# A minibinder for the UPF0235 protein EKK54_05490

A phenylalanine on one of the target's helices sits amid the binding site, in company with leucines, lysines and a short strand with its adjoining loop. The target is the UPF0235 protein EKK54_05490 from Pseudomonadota, possibly just one domain of it, and the binder is a helical protein of 93 residues.

Target sequence: MVNDKFQLKSANELIVELYVQPGAKVSQVIGCHGERLKIKISSPPVDGKANQEVIDFFAKLFDIARRDVELISGEKSRNKRVLLRGDAQVFMDTLQKLIA

Starting binder: DEKKRRRRERYMEEFEDAIEELRRALAEVGGSKRFRGRYIDIKAEYYHKVAKVMSNADEEDDETIERKFREAMRELRREIKEFKRLVREALQQ

Structure prediction before any mutation:
Amino acid sequence: MVNDKFQLKSANELIVELYVQPGAKVSQVIGCHGERLKIKISSPPVDGKANQEVIDFFAKLFDIARRDVELISGEKSRNKRVLLRGDAQVFMDTLQKLIA
Amino acid sequence: DEKKRRRRERYMEEFEDAIEELRRALAEVGGSKRFRGRYIDIKAEYYHKVAKVMSNADEEDDETIERKFREAMRELRREIKEFKRLVREALQQ
């Protein structure tokens, strides 16, 4: 099934389309924002800090190295794209369950 | 606010300790793909539940927040126990 929020680039690479809301008390997936996965992150709304927390959030969530989470677009935007390297099907299935 | 922040920190620390217990069990099967997927699912589900409780903490009294946190942790600990049981069965092969 094609999913606008998720693109399986390969068995080991998942692209996730994000809408990122900084300033939360605890980082978490909170649902959808249009065609994007909506997440809150626990960082001040300061450039660089939000991006670091997005990377940290996914690395910690999936127990993968920080280098395996790459911000591929949206450095200065709430609309971000990240690449997750690892078991992409598991990552996608897990995220889909959190928004179901 | 300071009191609520400290409570969030204590709760998150307790959650993280439980997840480390789960991670150590995964390590016993060498991070097997089957078990790794189940590990990630459990971690993500209960992080989500705990984060939700913490996000609502300003809207509810301390007793309600404690009860909800304890309920989520009780469920998580049941999942950890079952995960460990499955690991033990796999190692007996």

That phenylalanine is target F57, and the binder meets the site mainly with its second helix. All structures and binding effects here come from computation, not measurement. Each trial mutates the parent sequence, meaning the best design so far, and is compared with it. Mutations are always in the binder.

## A44Q and K52H

After the A44Q and K52H mutations, does predicted binding go down? Yes, it falls sharply.

In the parent sequence, both positions lie on helix 2: A44 grazes target L61, T94 and L98, and K52 grazes target Q28. The variant cannot be placed reliably on the target, so its contacts are unknown. A longer, polar glutamine may fit poorly among the leucines, but K52H could also be responsible.

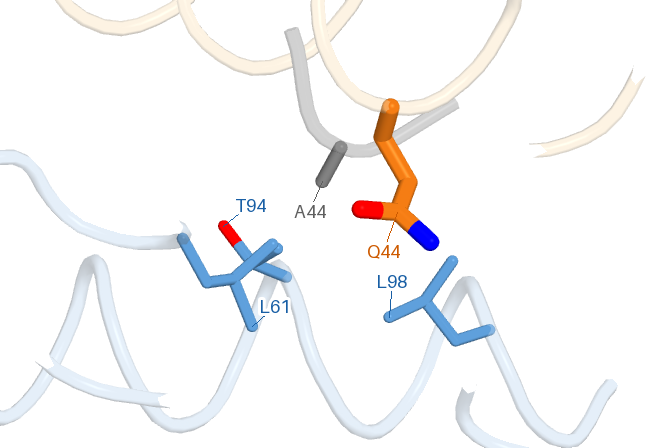
A44Q beside target L61, T94 and L98, with the old side chain in gray, the new one in orange and target residues in blue. In every panel, a dashed line is a polar contact in that particular model; the discussion ignores those that don't recur across predictions.

## R36K and K43V

Do R36K and K43V leave predicted binding unchanged? No, it drops a long way.

On helix 2, R36 hydrogen-bonds to the backbone of target F62 and D63, whereas K36 reaches only D63. V43 rests against target L61 but cannot make the lysine's bond to the backbone of target K60. Some contacts form elsewhere, while binder D41 and Y47 lose hydrogen bonds. Long side chains that donate bonds to backbone oxygens seem to suit this edge of the site.

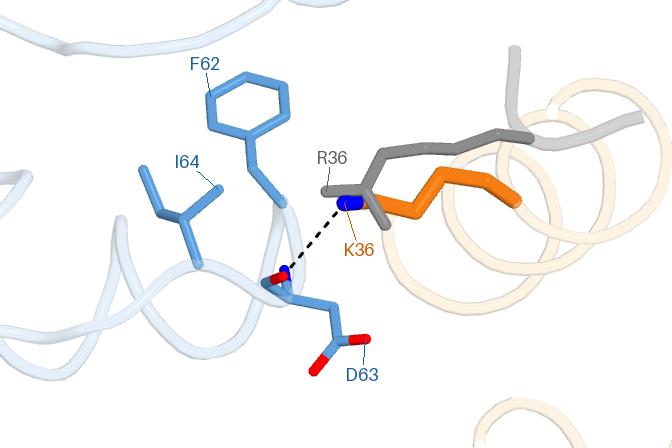
R36K with target F62, D63 and I64.

## R8K and H48K

Does the R8K, H48K variant lose predicted affinity for the target? Yes, it loses a great deal.

On helix 1, K8 keeps a positive charge near target K25 but gives up the arginine's packing against it. On helix 2, H48 bonds to the backbone of target V29 and leans on target L98, whereas K48 contacts only L98. Binder Y47 also lets go of target S27, so a looser hold around the target's strand may explain the loss.

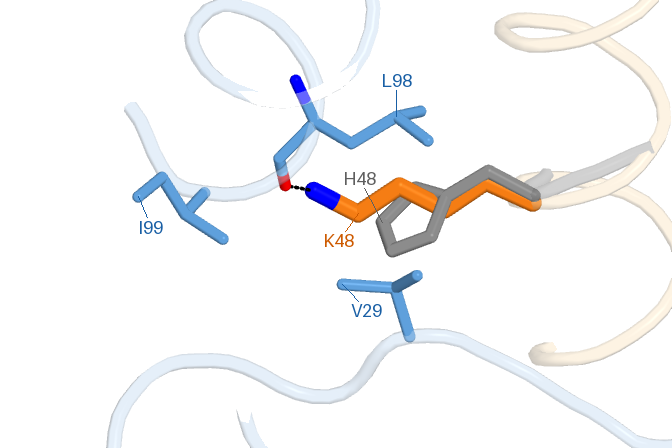
H48K with target V29, L98 and I99.

## A44L, E45L and A51V

With A44L, E45L and A51V, is binding predicted to weaken? Yes, severely.

These helix 2 mutations all add hydrophobic surface, yet no dependable complex emerges. In the parent sequence, A44 and E45 lightly touch target L98, and A51 nestles against target V26 and Q28. Larger side chains at the alanine positions may hold the helix away from the target.

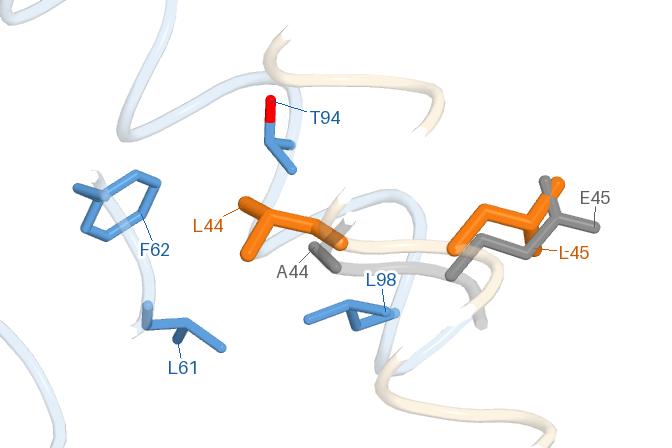
A44L and E45L with target L61, F62, T94 and L98.

## I40F, D41K and H48Y

Does predicted binding stay the same with I40F, D41K and H48Y? No, it goes down.

Binder I40 fills a mostly nonpolar patch of target F62, V90 and T94, and F40 trades T94 for D63. Next along helix 2, D41 bonds to target T94 and forms a salt bridge with target K97, while K41 merely lies against K97. Y48 drops the backbone bond to target V29, and binder Y47 loses its contacts. New polar contacts from binder R36 and Y39 apparently do not compensate.

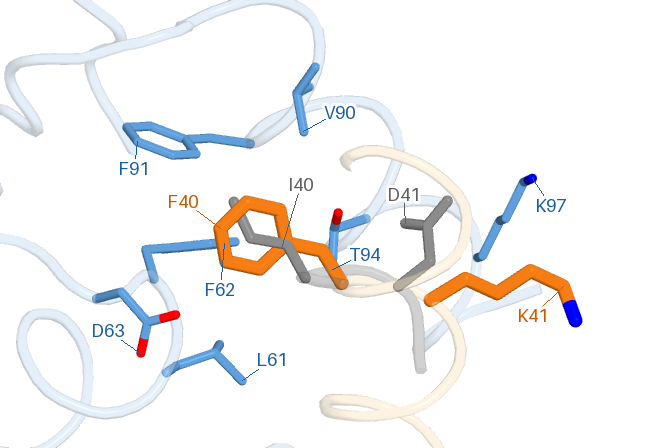
I40F and D41K with target F62, D63, V90, T94 and K97.

## K33R, K43A and A51S

Is the variant with K33R, K43A and A51S predicted to lose affinity? Yes, by a wide margin.

The model finds no trustworthy binding position. Arginine could in principle keep the salt bridge from binder K33 to target D87. Alanine, however, cannot replace the bond from K43 to the backbone of target K60, and S51 brings a hydroxyl to a spot beside target V26. Either might matter.

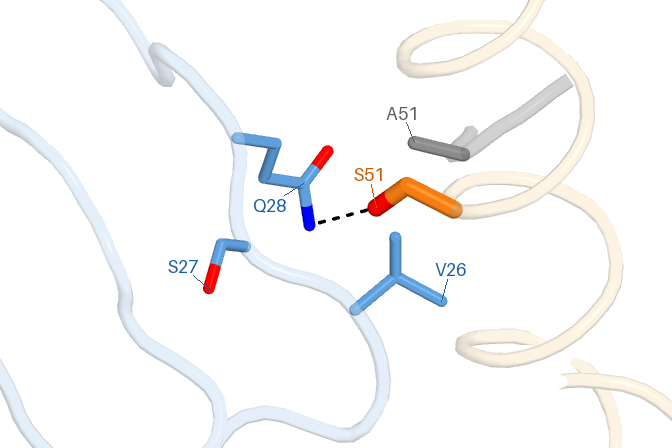
A51S with target V26, S27 and Q28.

## K33R and S55L

Once K33R and S55L are made, does computed binding go down? Yes, it does.

R33 keeps the salt bridge to target D87. Near the far end of helix 2, S55 hydrogen-bonds to target Q28, which L55 only brushes. The missing bond is the likelier cause, though neither mutation is tested alone.

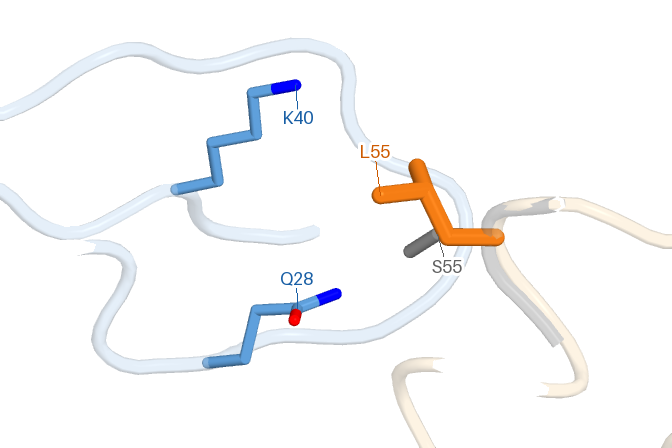
S55L with target Q28 and K40.

## K43I and D58R

Do K43I and D58R leave modelled binding as it is? No, it declines steeply.

The variant has no reliable placement to inspect. Isoleucine cannot donate the side-chain bond that K43 makes to the backbone of target K60. D58R reverses a charge that pairs with target K25, plausibly turning attraction into repulsion.

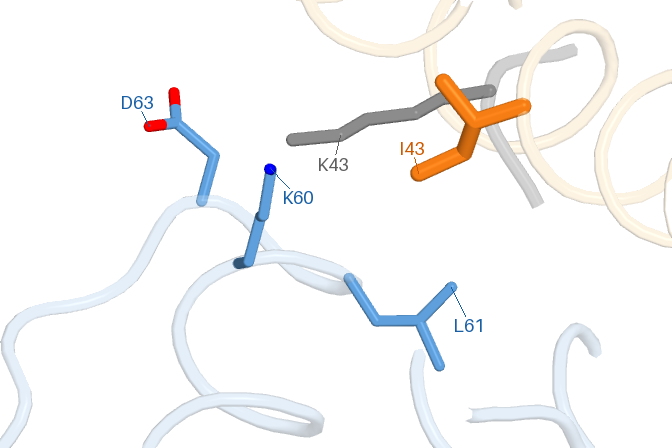
K43I with target K60, L61 and D63.

## F35L, A57S and E89R

Does the F35L, A57S, E89R variant lose predicted affinity? No, it gains affinity.

Binder positions 35 and 57 lie on helix 2 and position 89 on helix 3. None keeps a steady contact with the target before or after, so contacts do not explain the gain. An effect on the binder's own fold is possible. All three mutations pass into the parent sequence.

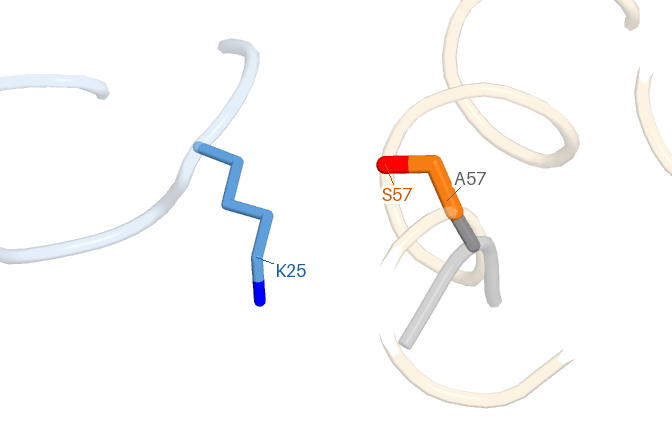
Binder A57S with target K25.

## R23E, D41L and A51E

After R23E, D41L and A51E, does predicted binding fall? Yes, it falls far.

On helix 1, E23 loses the arginine's faint contact with target D63. L41 only skims target T94, K97 and their neighbours, without the aspartate's hydrogen bond or salt bridge. E51 just reaches target V26, where alanine fits snugly. The binder shifts, forming some contacts and losing others, which suggests that this arrangement of polar and nonpolar groups matches the site poorly.

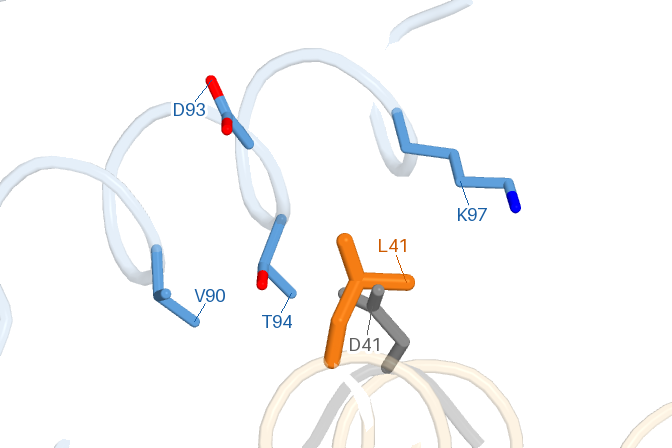
D41L with target V90, D93, T94 and K97.

## Y39V, Y47E and A51T

Is predicted binding unchanged by Y39V, Y47E and A51T? No, it is much weaker.

Two aromatic rings leave helix 2 together. In the parent sequence, Y39 lies against target D63, while Y47 packs against target F57 and S27 and bonds to the S27 backbone. Valine and glutamate offer far less flat surface, and T51 adds a branch. With no credible complex to examine, these explanations remain tentative.

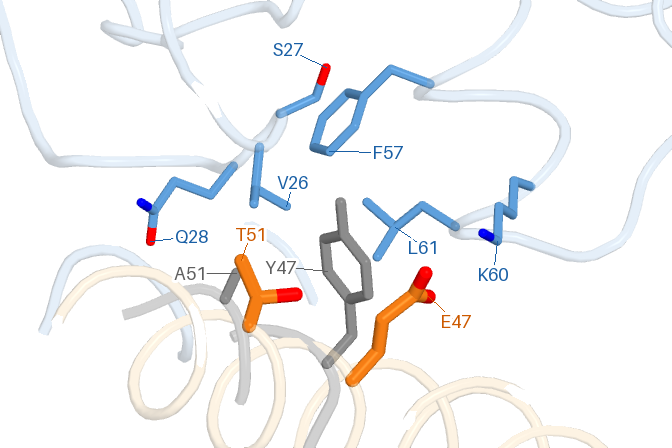
Y47E and A51T with target V26, S27, Q28, F57, K60 and L61.

## Y47S, A51T and S55M

Does the variant carrying Y47S, A51T and S55M lose computed affinity? Yes, heavily.

S47 has no lasting contact with the target, leaving the tyrosine's place by target F57 empty. T51 still meets target V26 and Q28, so threonine can be accommodated here. M55 packs against V26 but gives up the serine's bond to Q28. The missing ring and hydrogen bonds probably outweigh that new packing.

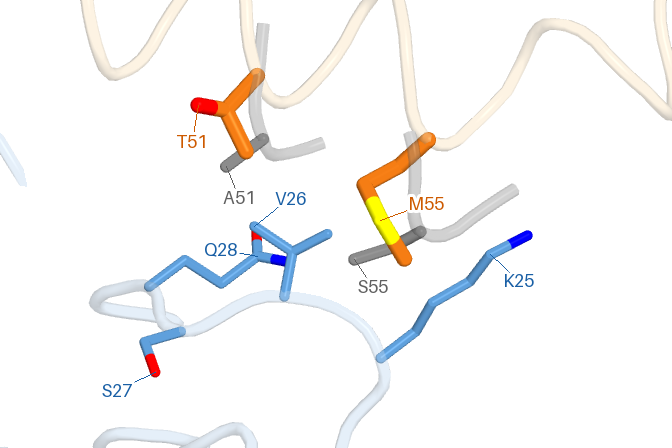
A51T and S55M with target K25, V26, S27 and Q28.

## R8A, G37A and Y47K

With R8A, G37A and Y47K, is binding expected to go down? Yes, a long way down.

A8 no longer reaches target K25, while A37 on helix 2 gains packing against target V90. K47 loses the tyrosine's contacts with target S27 and F57 and places a positive charge near target K60. Repulsion may add to the cost of removing the ring.

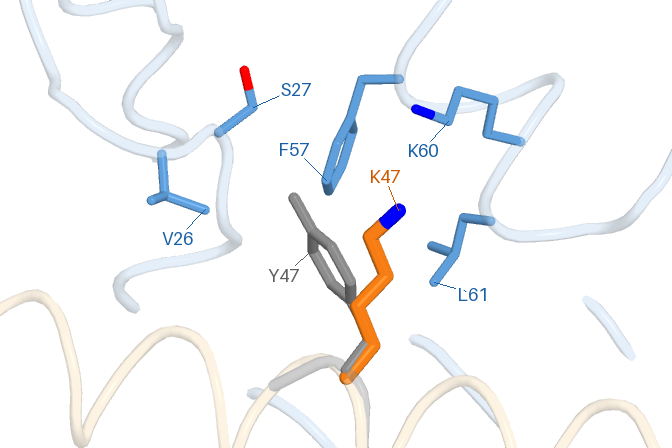
Y47K with target V26, S27, F57, K60 and L61.

## R8P and Y47Q

Do R8P and Y47Q leave predicted binding level? No, it drops sharply.

P8 loses contact with target K25, and proline may also disturb helix 1. Q47 only grazes target F57, K60 and L61 and makes no bond to target S27. Because glutamine is neutral, the pattern at position 47 suggests a need for more than the absence of charge.

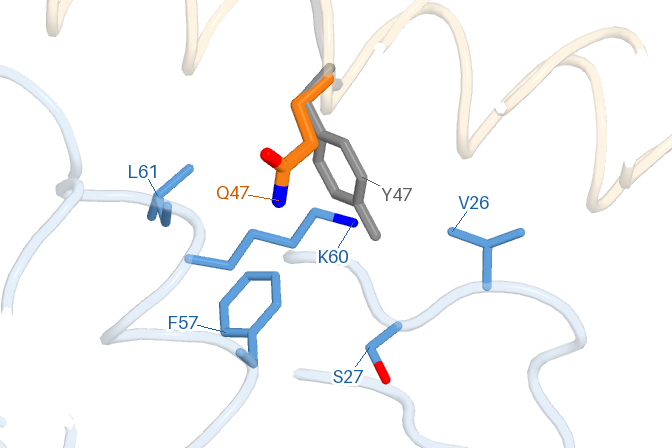
Y47Q with target V26, S27, F57, K60 and L61.

## Y47W and S55N

Does the Y47W, S55N variant lose predicted affinity for the target? No, it gains.

W47 keeps the bond to the backbone of target S27, and its broader ring system spreads over target F57, K60 and L61. N55 keeps the bond to target Q28, and its amide also reaches the backbone of target K25 and V26. Elsewhere, binder M12 meets V26 and binder H48 bonds to target V29. Both mutations extend existing contacts, so either may contribute, and both join the parent sequence.

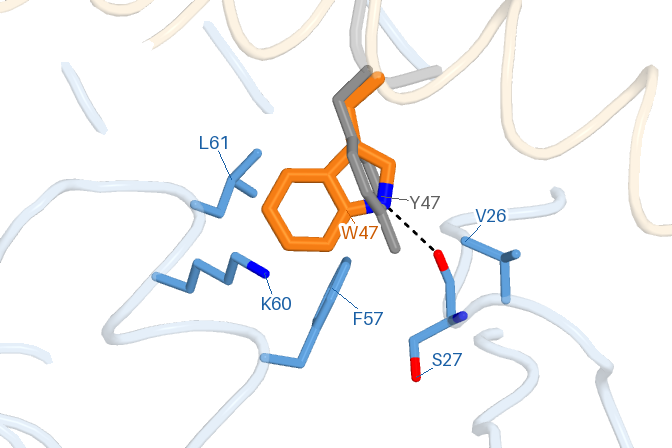
Y47W with target V26, S27, F57, K60 and L61.

## G30S, E45V and W47Y

After G30S, E45V and W47Y, does predicted binding go down? No, it stays about level.

Binder position 30 lies in a loop clear of the target, and V45 touches target L98 as lightly as glutamate does. Y47 keeps the backbone bond to target S27 and packs against target V26, F57 and L61. Either aromatic residue therefore seems to serve, hinting that N55 matters to the previous gain. The parent sequence stays as it is.

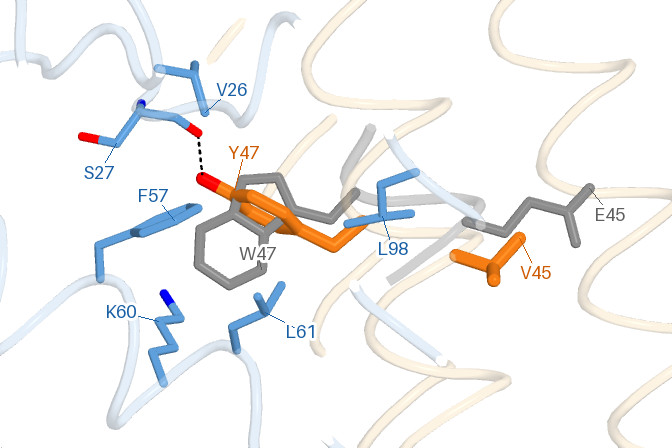
W47Y and E45V with target V26, S27, F57, K60, L61 and L98.

## H48F and N55L

Do H48F and N55L leave predicted binding unchanged? No, it goes down greatly.

F48 still rests on target L98 but cannot make the histidine's bond to the backbone of target V29. L55 loses the asparagine's bonds to target K25, V26 and Q28 and only brushes target Q28 and K40. Nonpolar side chains of similar size seem unable to replace these hydrogen bonds.

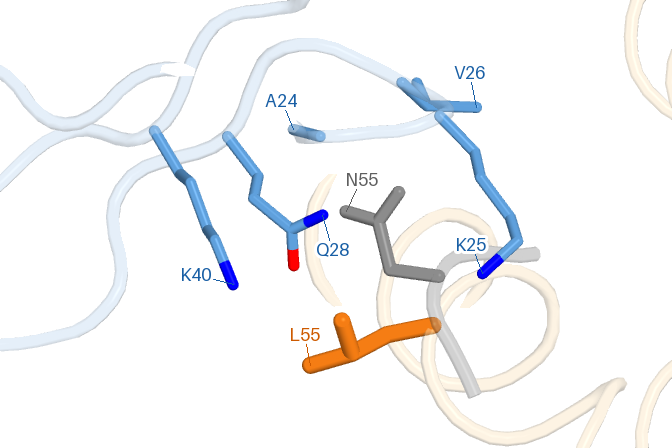
N55L with target A24, K25, V26, Q28 and K40.

## What this target wants from a binder

The best design carries F35L, Y47W, S55N, A57S and E89R. It is predicted to bind far better than the starting binder, with a confidently modelled interface.

Final binder: DEKKRRRRERYMEEFEDAIEELRRALAEVGGSKRLRGRYIDIKAEYWHKVAKVMNNSDEEDDETIERKFREAMRELRREIKEFKRLVRRALQQ

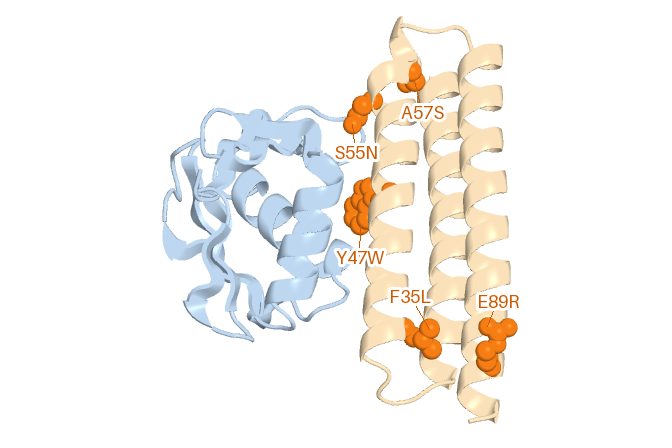
The whole final complex, with the target in pale blue, the binder in pale orange and side chains that differ from the start as orange spheres.

Every trial combines mutations, so preferences at single positions are inferences. At the centre of helix 2, the predictions favor tryptophan or tyrosine at binder position 47, packing against target F57 and bonding to the backbone of target S27. Around it, they favor alanines at 44 and 51 and isoleucine at 40, against target F62, V90 and T94.

Hydrogen bonds to the target's backbone frame this core. The predictions favor binder R36 and K43 near target K60 to F62, H48 at target V29, and N55 along target K25 to Q28. They also favor complementary charges, pairing binder K33 with target D87, D41 with K97, D58 with K25 and, from helix 1, E16 with K60.

The changes to avoid, on these predictions, are removing the ring at 47, replacing the alanines at 44 and 51, reversing the charges at 41 and 58, and exchanging the hydrogen-bonding side chains at 43, 48 and 55 for hydrophobic ones.